Student: The target is UPF0311 protein KA514_01465, from Cytophagaceae: MELKLFIEAEIILGEVHDLGNRRIVRVMGGKFWSAELNGTILEGGGDWQNILSDGVVEIDTRYTLKTDDGALIYLTNQGLRDGGYMRTFSRFESNDARYAWVNKRLFVSDGAKVDGVVKHKFYEVK

The starting design is an 84-residue minibinder: SRSRRSALDDADSLEDIAEVYDKLIELLRRMLREEARRARGGGRSPEEAEKAQRRARRMLRLLQRFIQNFLRRNFRRARRRRRQ

Predicted starting complex, target first:
């Protein structure tokens, strides 16, 4: 098993809807990049967090990537944030022929949150 | 024929799902080994070891959910596919 870097991303967070154990954080936009794939993160996504009894956050994020060459790629991201620890299992979906290969692939991420910005490195599990 | 092509598509989908499942199981085993090493790491307090074990169990439950969702989507897609 090998991890191959797919893309890096910066996600801009926005308004927080706090219902106690449920916390919804809006995704306002951002960017993603690699040597071969670059673009923006569209607004309208979010993170439907579940706050556990000890304060650990279950992440359940979804948003859409728009590539510089005009394709849409949908991300779903599930994992934990526990202090400085942030790791997720990720799925990418696309109907664009250039990127439809991602539909059957497994991805994981390592991330961090700093001042309302989430940074992720997404790796394909080979 | 259509019937023969459909059977080959179903077989390919199952092989893809099986390969992803094997990778997910190996990821799970790696995570368990990493957290076991952290829990036994020299000089760690009982509280830090217990926290690491809780995190590992939570990640395993999330991974199980992720696997179930991935398999459900791929089975439904393979069965609903139609060709002209």
């Amino acid at each position: 098993m090998e991890l191959k870097l797919f893309i890096e991303a910066e996600i801009i967070l926005g308004e927080v809807h706090d219902l106690g154990n449920r916390r919804i954080v809006r995704v306002m936009g951002g960017k993603f990049w690699s040597a071969e794939l670059n673009g923006t993160i569209l607004e309208g996504g979010g993170d439907w967090q579940n706050i556990l009894s000890d304060g650990v956050v279950e992440i359940d994020t979804r948003y859409t990537l728009k590539t510089d060459d005009g394709a849409l790629i949908y991300l779903t991201n599930q994992g934990l944030r526990d202090g400085g620890y942030m790791r997720t299992f990720s799925r990418f979906e696309s109907n664009d022929a250039r990127y439809a290969w991602v539909n059957k692939r497994l991805f994981v991420s390592d991330g961090a949150k700093v001042d309302g910005v989430v940074k992720h490195k997404f790796y394909e599990v080979k | 024929s259509r019937s023969r092509r459909s059977a080959l598509d179903d077989a390919d989908s199952l092989e893809d799902i099986a390969e992803v499942y094997d990778k997910l199981i190996e990821l799970l085993r790696r995570m368990l080994r990493e957290e076991a090493r952290r829990a036994r790491g020299g000089g760690r307090s009982p509280e830090e070891a217990e926290k690491a074990q809780r995190r590992a169990r939570r990640m395993l439950r999330l991974l199980q959910r992720f696997i179930q969702n991935f398999l459900r989507r791929n089975f439904r897609r393979a069965r609903r596919r139609r060709r002209q």

What is the site like?

Tutor: All the structures and binding outcomes we discuss are computed, not measured. The site is mostly a face of the target's strands, with hydrophobic L80, F89 and L106 bordered by acidic D54 and D82 and basic R87, R91 and K104. Two binder helices cover it. The first supplies L24, L27 and M31, and the second supplies M59, L62, L63, F66, F70 and several arginines. Each mutant is compared with the incumbent, the best design so far.

Student: What does R58Q do in the second helix?

Tutor: It ranks lower. The binder's R58 lies against target L52 and L80 and forms a salt bridge with D54. Glutamine keeps that packing and hydrogen-bonds to target E58, but this apparently cannot replace the charge pair.

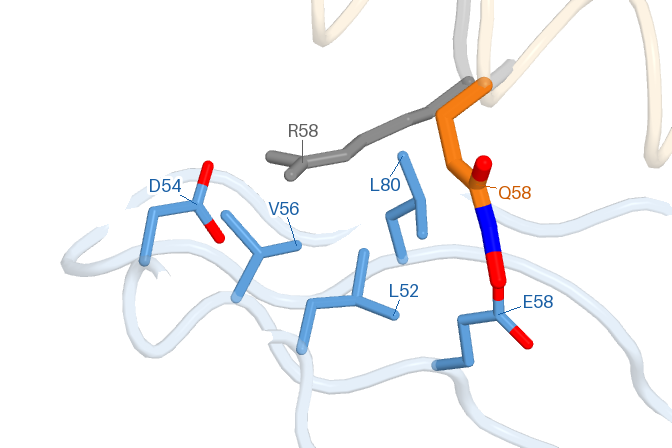
R58Q, with the old side chain gray, the new one orange, and target L52, D54, V56, E58 and L80 blue. Each close-up shows one of several predicted models, with close polar atoms joined by dashes; the text goes by what most predictions agree on, which may be fewer bonds.

Student: And L28V, in the first helix?

Tutor: It is predicted to be neutral. Neither side chain has a lasting contact with the target, which may be why the smaller one is tolerated. L28 stays.

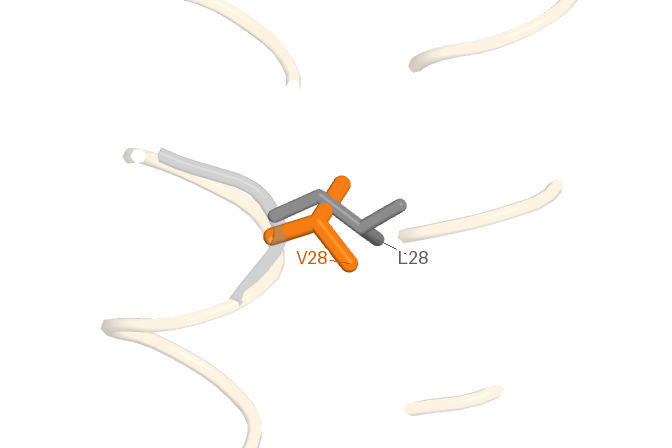
L28V, with no target residue near enough to draw.

Student: What about K23W+R55M+R73E?

Tutor: That mutant comes out behind in the prediction. Binder position 23 trades target K126 for M1 and E2 while keeping V125. Methionine at 55 leaves target D82 and Y85 for V56 and L80, losing a salt bridge. Glutamate at 73 removes a like charge beside target R91, but also the bridge to E93. The lost charge pairs are plausible costs, though the three effects cannot be separated.

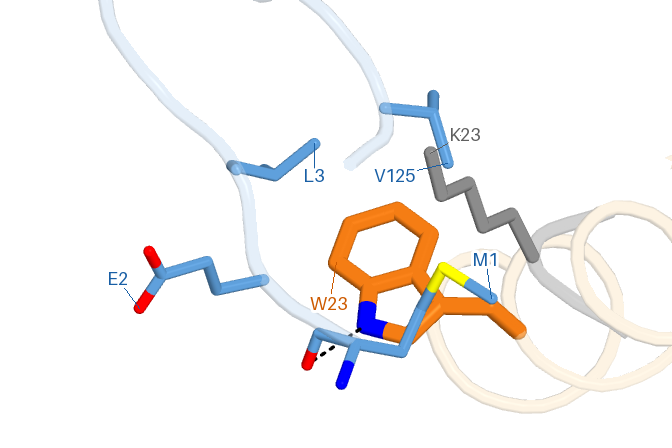
K23W near target M1, E2, L3 and V125, with the old binder laid onto the new pose.

Student: How does E26Q fare?

Tutor: It ranks about level, so E26 stays. Both versions of this first-helix residue rest on target M1. Glutamine adds a hydrogen bond to the M1 backbone, with no evident benefit.

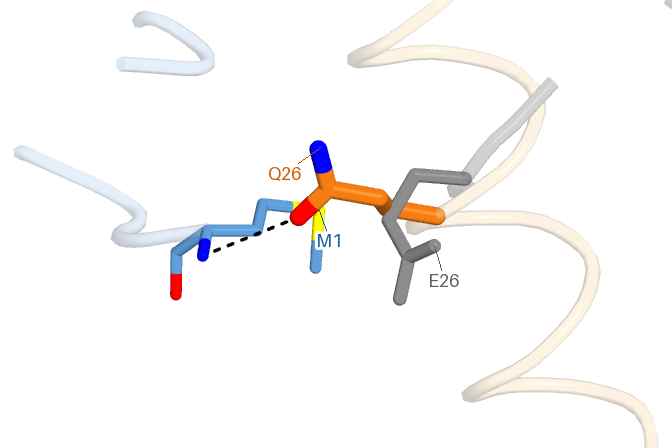
E26Q beside target M1.

Student: What happens with S13Y+F66Y+F70Y?

Tutor: It comes out ahead in the prediction and becomes the incumbent. In the second helix, Y66 retains the ring's contacts with target F89, S90 and L106 and adds hydrogen bonds to the backbone of S90 and F107. Y70 shifts from target R91 and K104 to K104 and L106, bonding to the K104 backbone. Position 13, in the first helix, has no steady contact either way. Tyrosine can cover hydrophobic surface while satisfying nearby backbone groups, a plausible advantage, but this mutant alone cannot apportion credit.

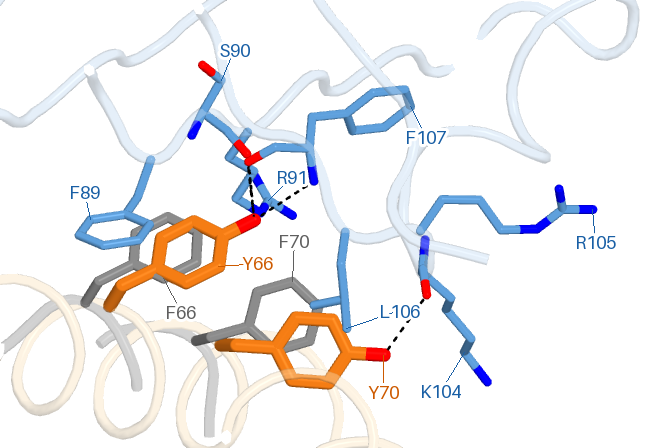
F66Y+F70Y among target F89, S90, R91, K104, L106 and F107.

Student: What does L28V do on this new background?

Tutor: Again the ranking hardly moves. Position 28 still has no regular partner on the target. A salt bridge appears between binder K51 and target D82, but the substitution is not kept.

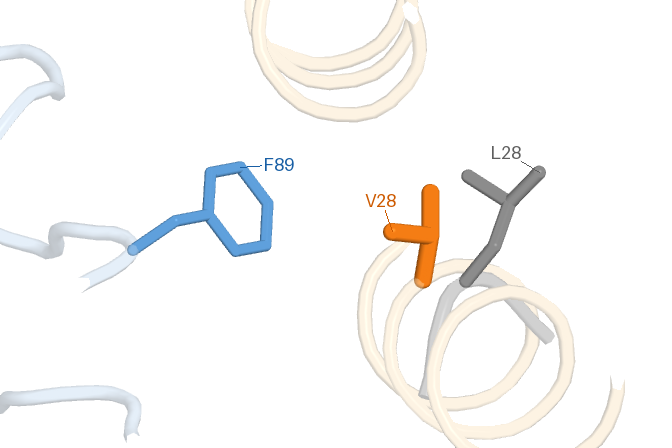
L28V with target F89.

Student: And N74Q?

Tutor: The prediction is neutral, and N74 remains. Late in the second helix, asparagine only grazes target N103 and K104. The longer glutamine just brushes K104, so little seems to be at stake.

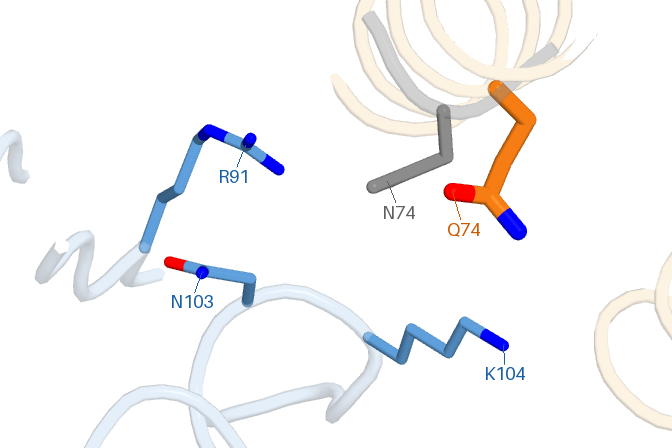
N74Q near target R91, N103 and K104.

Student: How about R30K+K51Q+R55H?

Tutor: Together they are predicted to be deleterious. In the first helix, lysine at 30 still touches target M1 but loses arginine's hydrogen bond to its backbone. In the second, Q51 and H55 both hydrogen-bond to target D82, while the R55 salt bridge disappears. Two neutral partners may serve that carboxylate less well than one charged partner, although the loss at M1 could also matter.

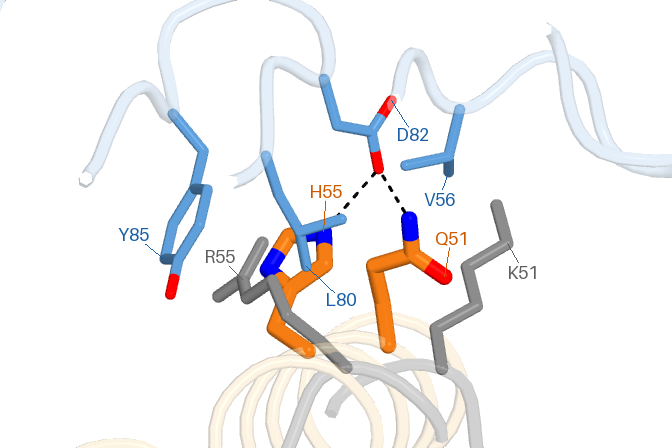
K51Q+R55H with target V56, L80, D82 and Y85.

Student: What if Y66F restores the original ring?

Tutor: The mutant ranks lower, so Y66 stays. Phenylalanine still sits against target F89, S90 and L106, but cannot hydrogen-bond to the S90 and F107 backbone. Some neighbouring contacts shift too. Since the only chemical change is removal of the hydroxyl, those bonds probably contribute to the predicted binding.

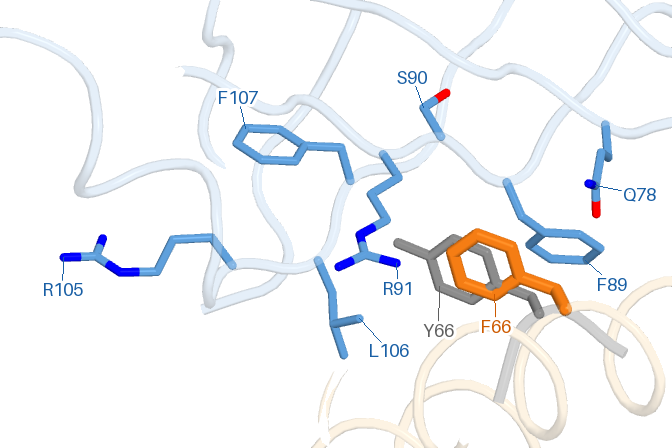
Y66F among target Q78, F89, S90, R91, L106 and F107.

Student: What comes of L63Q+Y70H+R77M?

Tutor: It falls behind the incumbent in the prediction. All three are in the second helix. Q63 puts a polar amide against target F89, where leucine offered a hydrophobic surface. H70 keeps touching target K104 and L106 but exchanges the K104 backbone bond for one to R91. Position 77 has no steady contact before or after. Either of the first two changes could explain the drop.

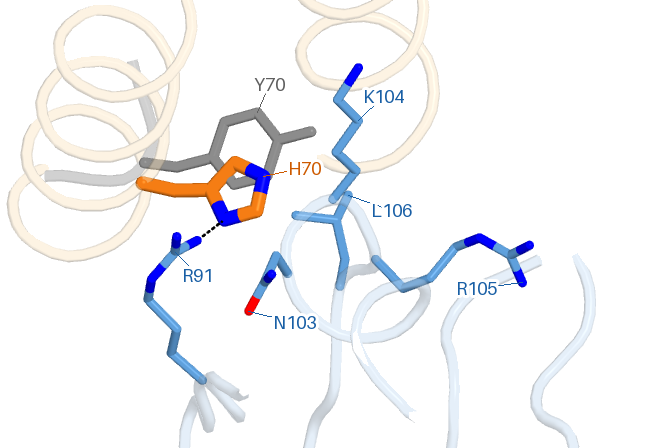
Y70H beside target R91, N103, K104, R105 and L106.

Student: And L27M+R30L+Y66K?

Tutor: This one ranks far lower, and its placement on the target is too uncertain to read new contacts from. In the incumbent, L27 touches target F89 and V108, R30 bonds to the M1 backbone, and Y66 lies against F89 and L106. Putting a charged lysine in that hydrophobic setting is a likely problem, but the other substitutions may share the blame.

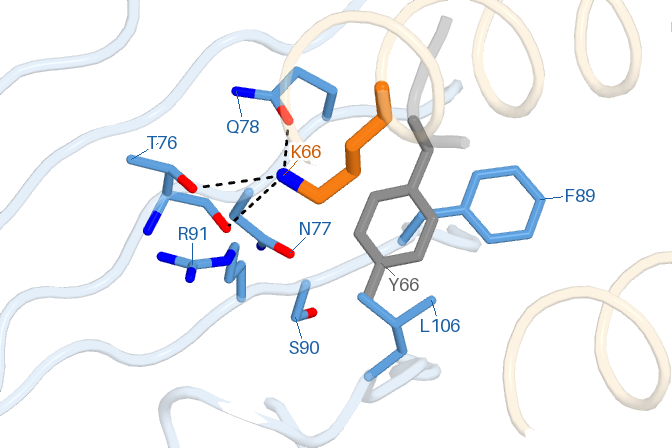
Y66K with target T76, N77, Q78, F89, S90, R91 and L106.

Student: What does L24F do in the first helix?

Tutor: It is predicted to be beneficial, and F24 joins the three tyrosines in the incumbent. The contacts do not explain why. Leucine touches target L106, whereas phenylalanine has no persistent target contact, and binder L27 loses target F89 while gaining V125. The larger ring might adjust how the helices sit together, but that is conjecture.

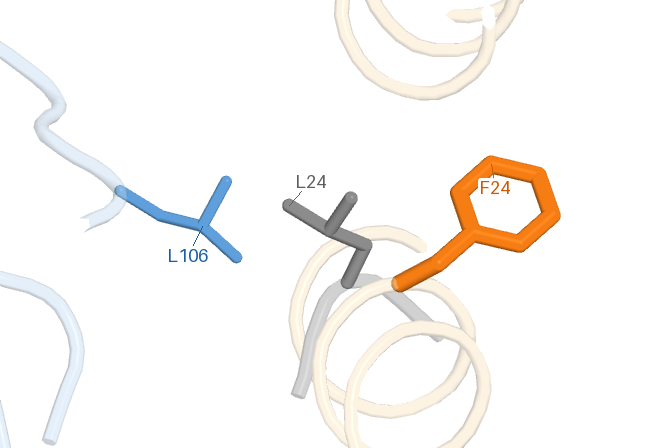
L24F with target L106.

Student: How does A7Q+A11P+E35D compare?

Tutor: It ranks lower. Binder positions 7 and 11 make no steady target contact in either form, and shortening E35 removes a faint touch on target Y85. Binder R30 also loses its bond to the target's M1 backbone. Proline could disturb the first helix, though nothing here isolates it.

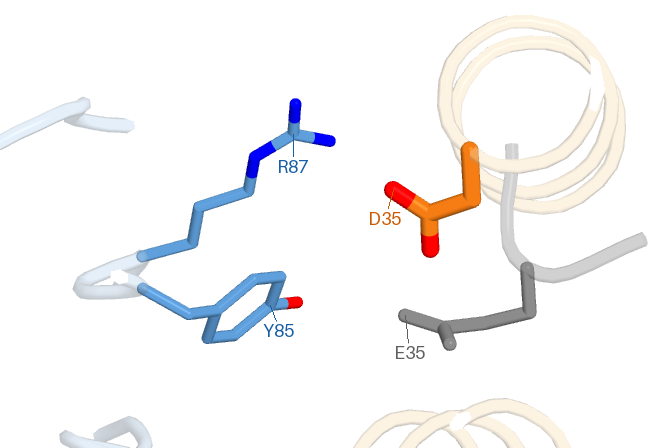
E35D near target Y85 and R87.

Student: What about R55H by itself?

Tutor: It comes out behind in the prediction. Histidine lies against target L80 and Y85 but gives up arginine's packing and salt bridge with D82. Together with the earlier mutants carrying methionine or histidine here, this suggests that the position favors a long, positive side chain.

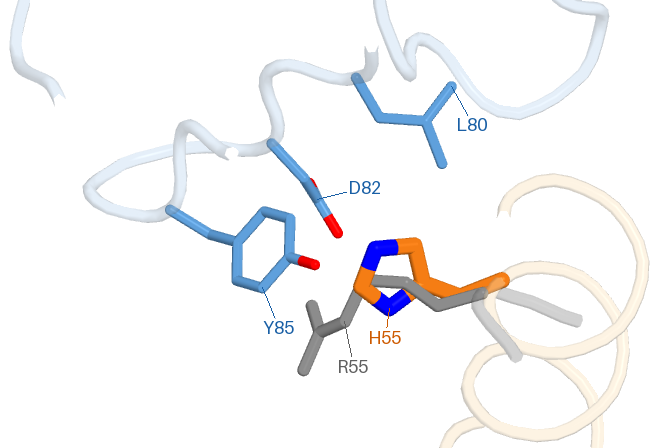
R55H beside target L80, D82 and Y85.

Student: And L14N+E35D+K51Q?

Tutor: The combination is predicted to be deleterious. Binder position 14 has no regular target partner, D35 skims target Y85 much as glutamate does, and Q51 gains a hydrogen bond to target D82. These contacts offer no clear reason for the decline.

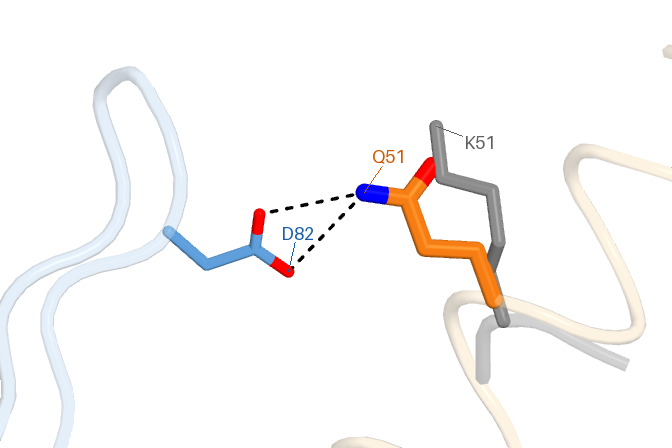
K51Q beside target D82.

Student: What does E35D do alone?

Tutor: It also ranks lower, so it may have contributed in both combinations containing it. The light contact with target Y85 disappears, but that is a weak explanation, since the previous mutant keeps it and still falls behind. Aspartate's poorer fit to helices is a possibility consistent with all three.

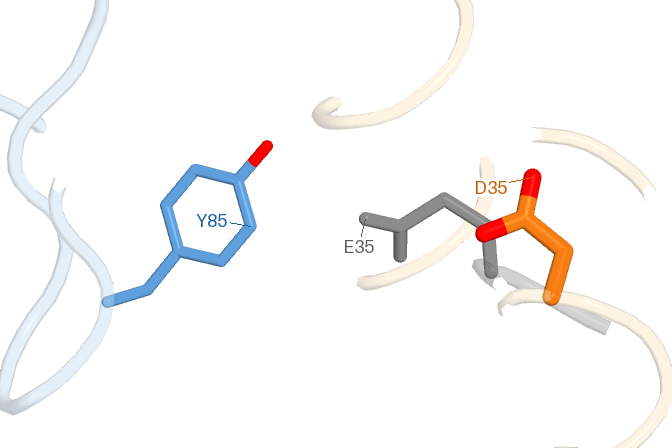
E35D with target Y85.

Student: How does R30H+L63V+R73W turn out?

Tutor: It comes out far behind in the prediction. H30 loses the backbone bond to target M1. V63 still meets target F89, but is shorter and less suited to a helix. W73 removes the like charge beside target R91 and spreads over R91, E93 and N103. That broader contact does not rescue the mutant, and no single substitution can be blamed.

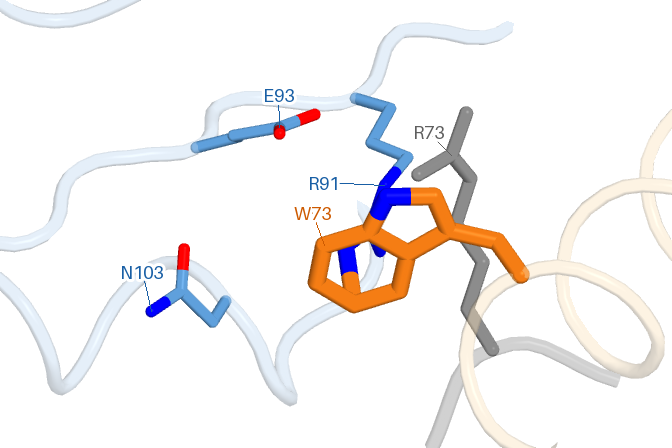
R73W near target R91, E93 and N103.

Student: Which design is best overall?

Tutor: The one carrying S13Y+L24F+F66Y+F70Y, which ranks far higher than the start and has a confidently predicted interface: SRSRRSALDDADYLEDIAEVYDKFIELLRRMLREEARRARGGGRSPEEAEKAQRRARRMLRLLQRYIQNYLRRNFRRARRRRRQ

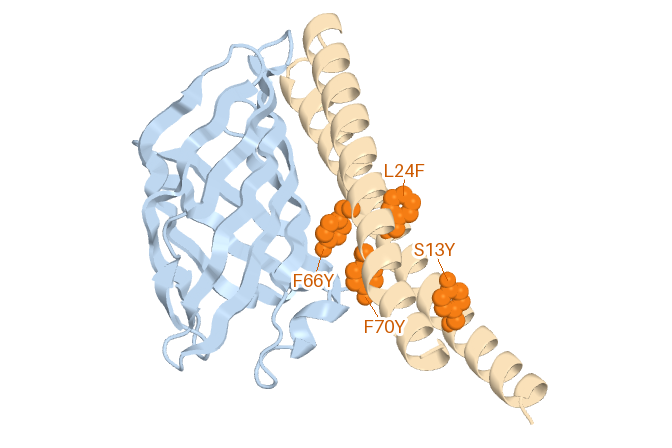
The final complex, with the target pale blue, the binder pale orange, and side chains that differ from the start as orange spheres.

Student: So what does this target want from a binder?

Tutor: The predictions favor a hydrophobic centre, with binder M31, M59, L62, L63 and I67 covering target L80, F89 and L106. Beside it, they favor aromatic rings that also hydrogen-bond to the target backbone. The case is clearest for Y66, while Y70 is supported only in combination. Phenylalanine is preferred to leucine at 24, and glutamate to aspartate at 35, though neither has much direct contact.

Around the rim, the predictions favor complementary charge, especially binder R55 with target D82 and R58 with target D54. The model also pairs binder R54 with target D54 and E34 with target R87, while R30 bonds to the target's M1 backbone. They argue against giving up the charge at 55 or 58, or the hydroxyl at 66. More tentatively, because the evidence comes from combined substitutions, they discourage lysine at 66, a polar or shorter residue at 63, and replacing R30.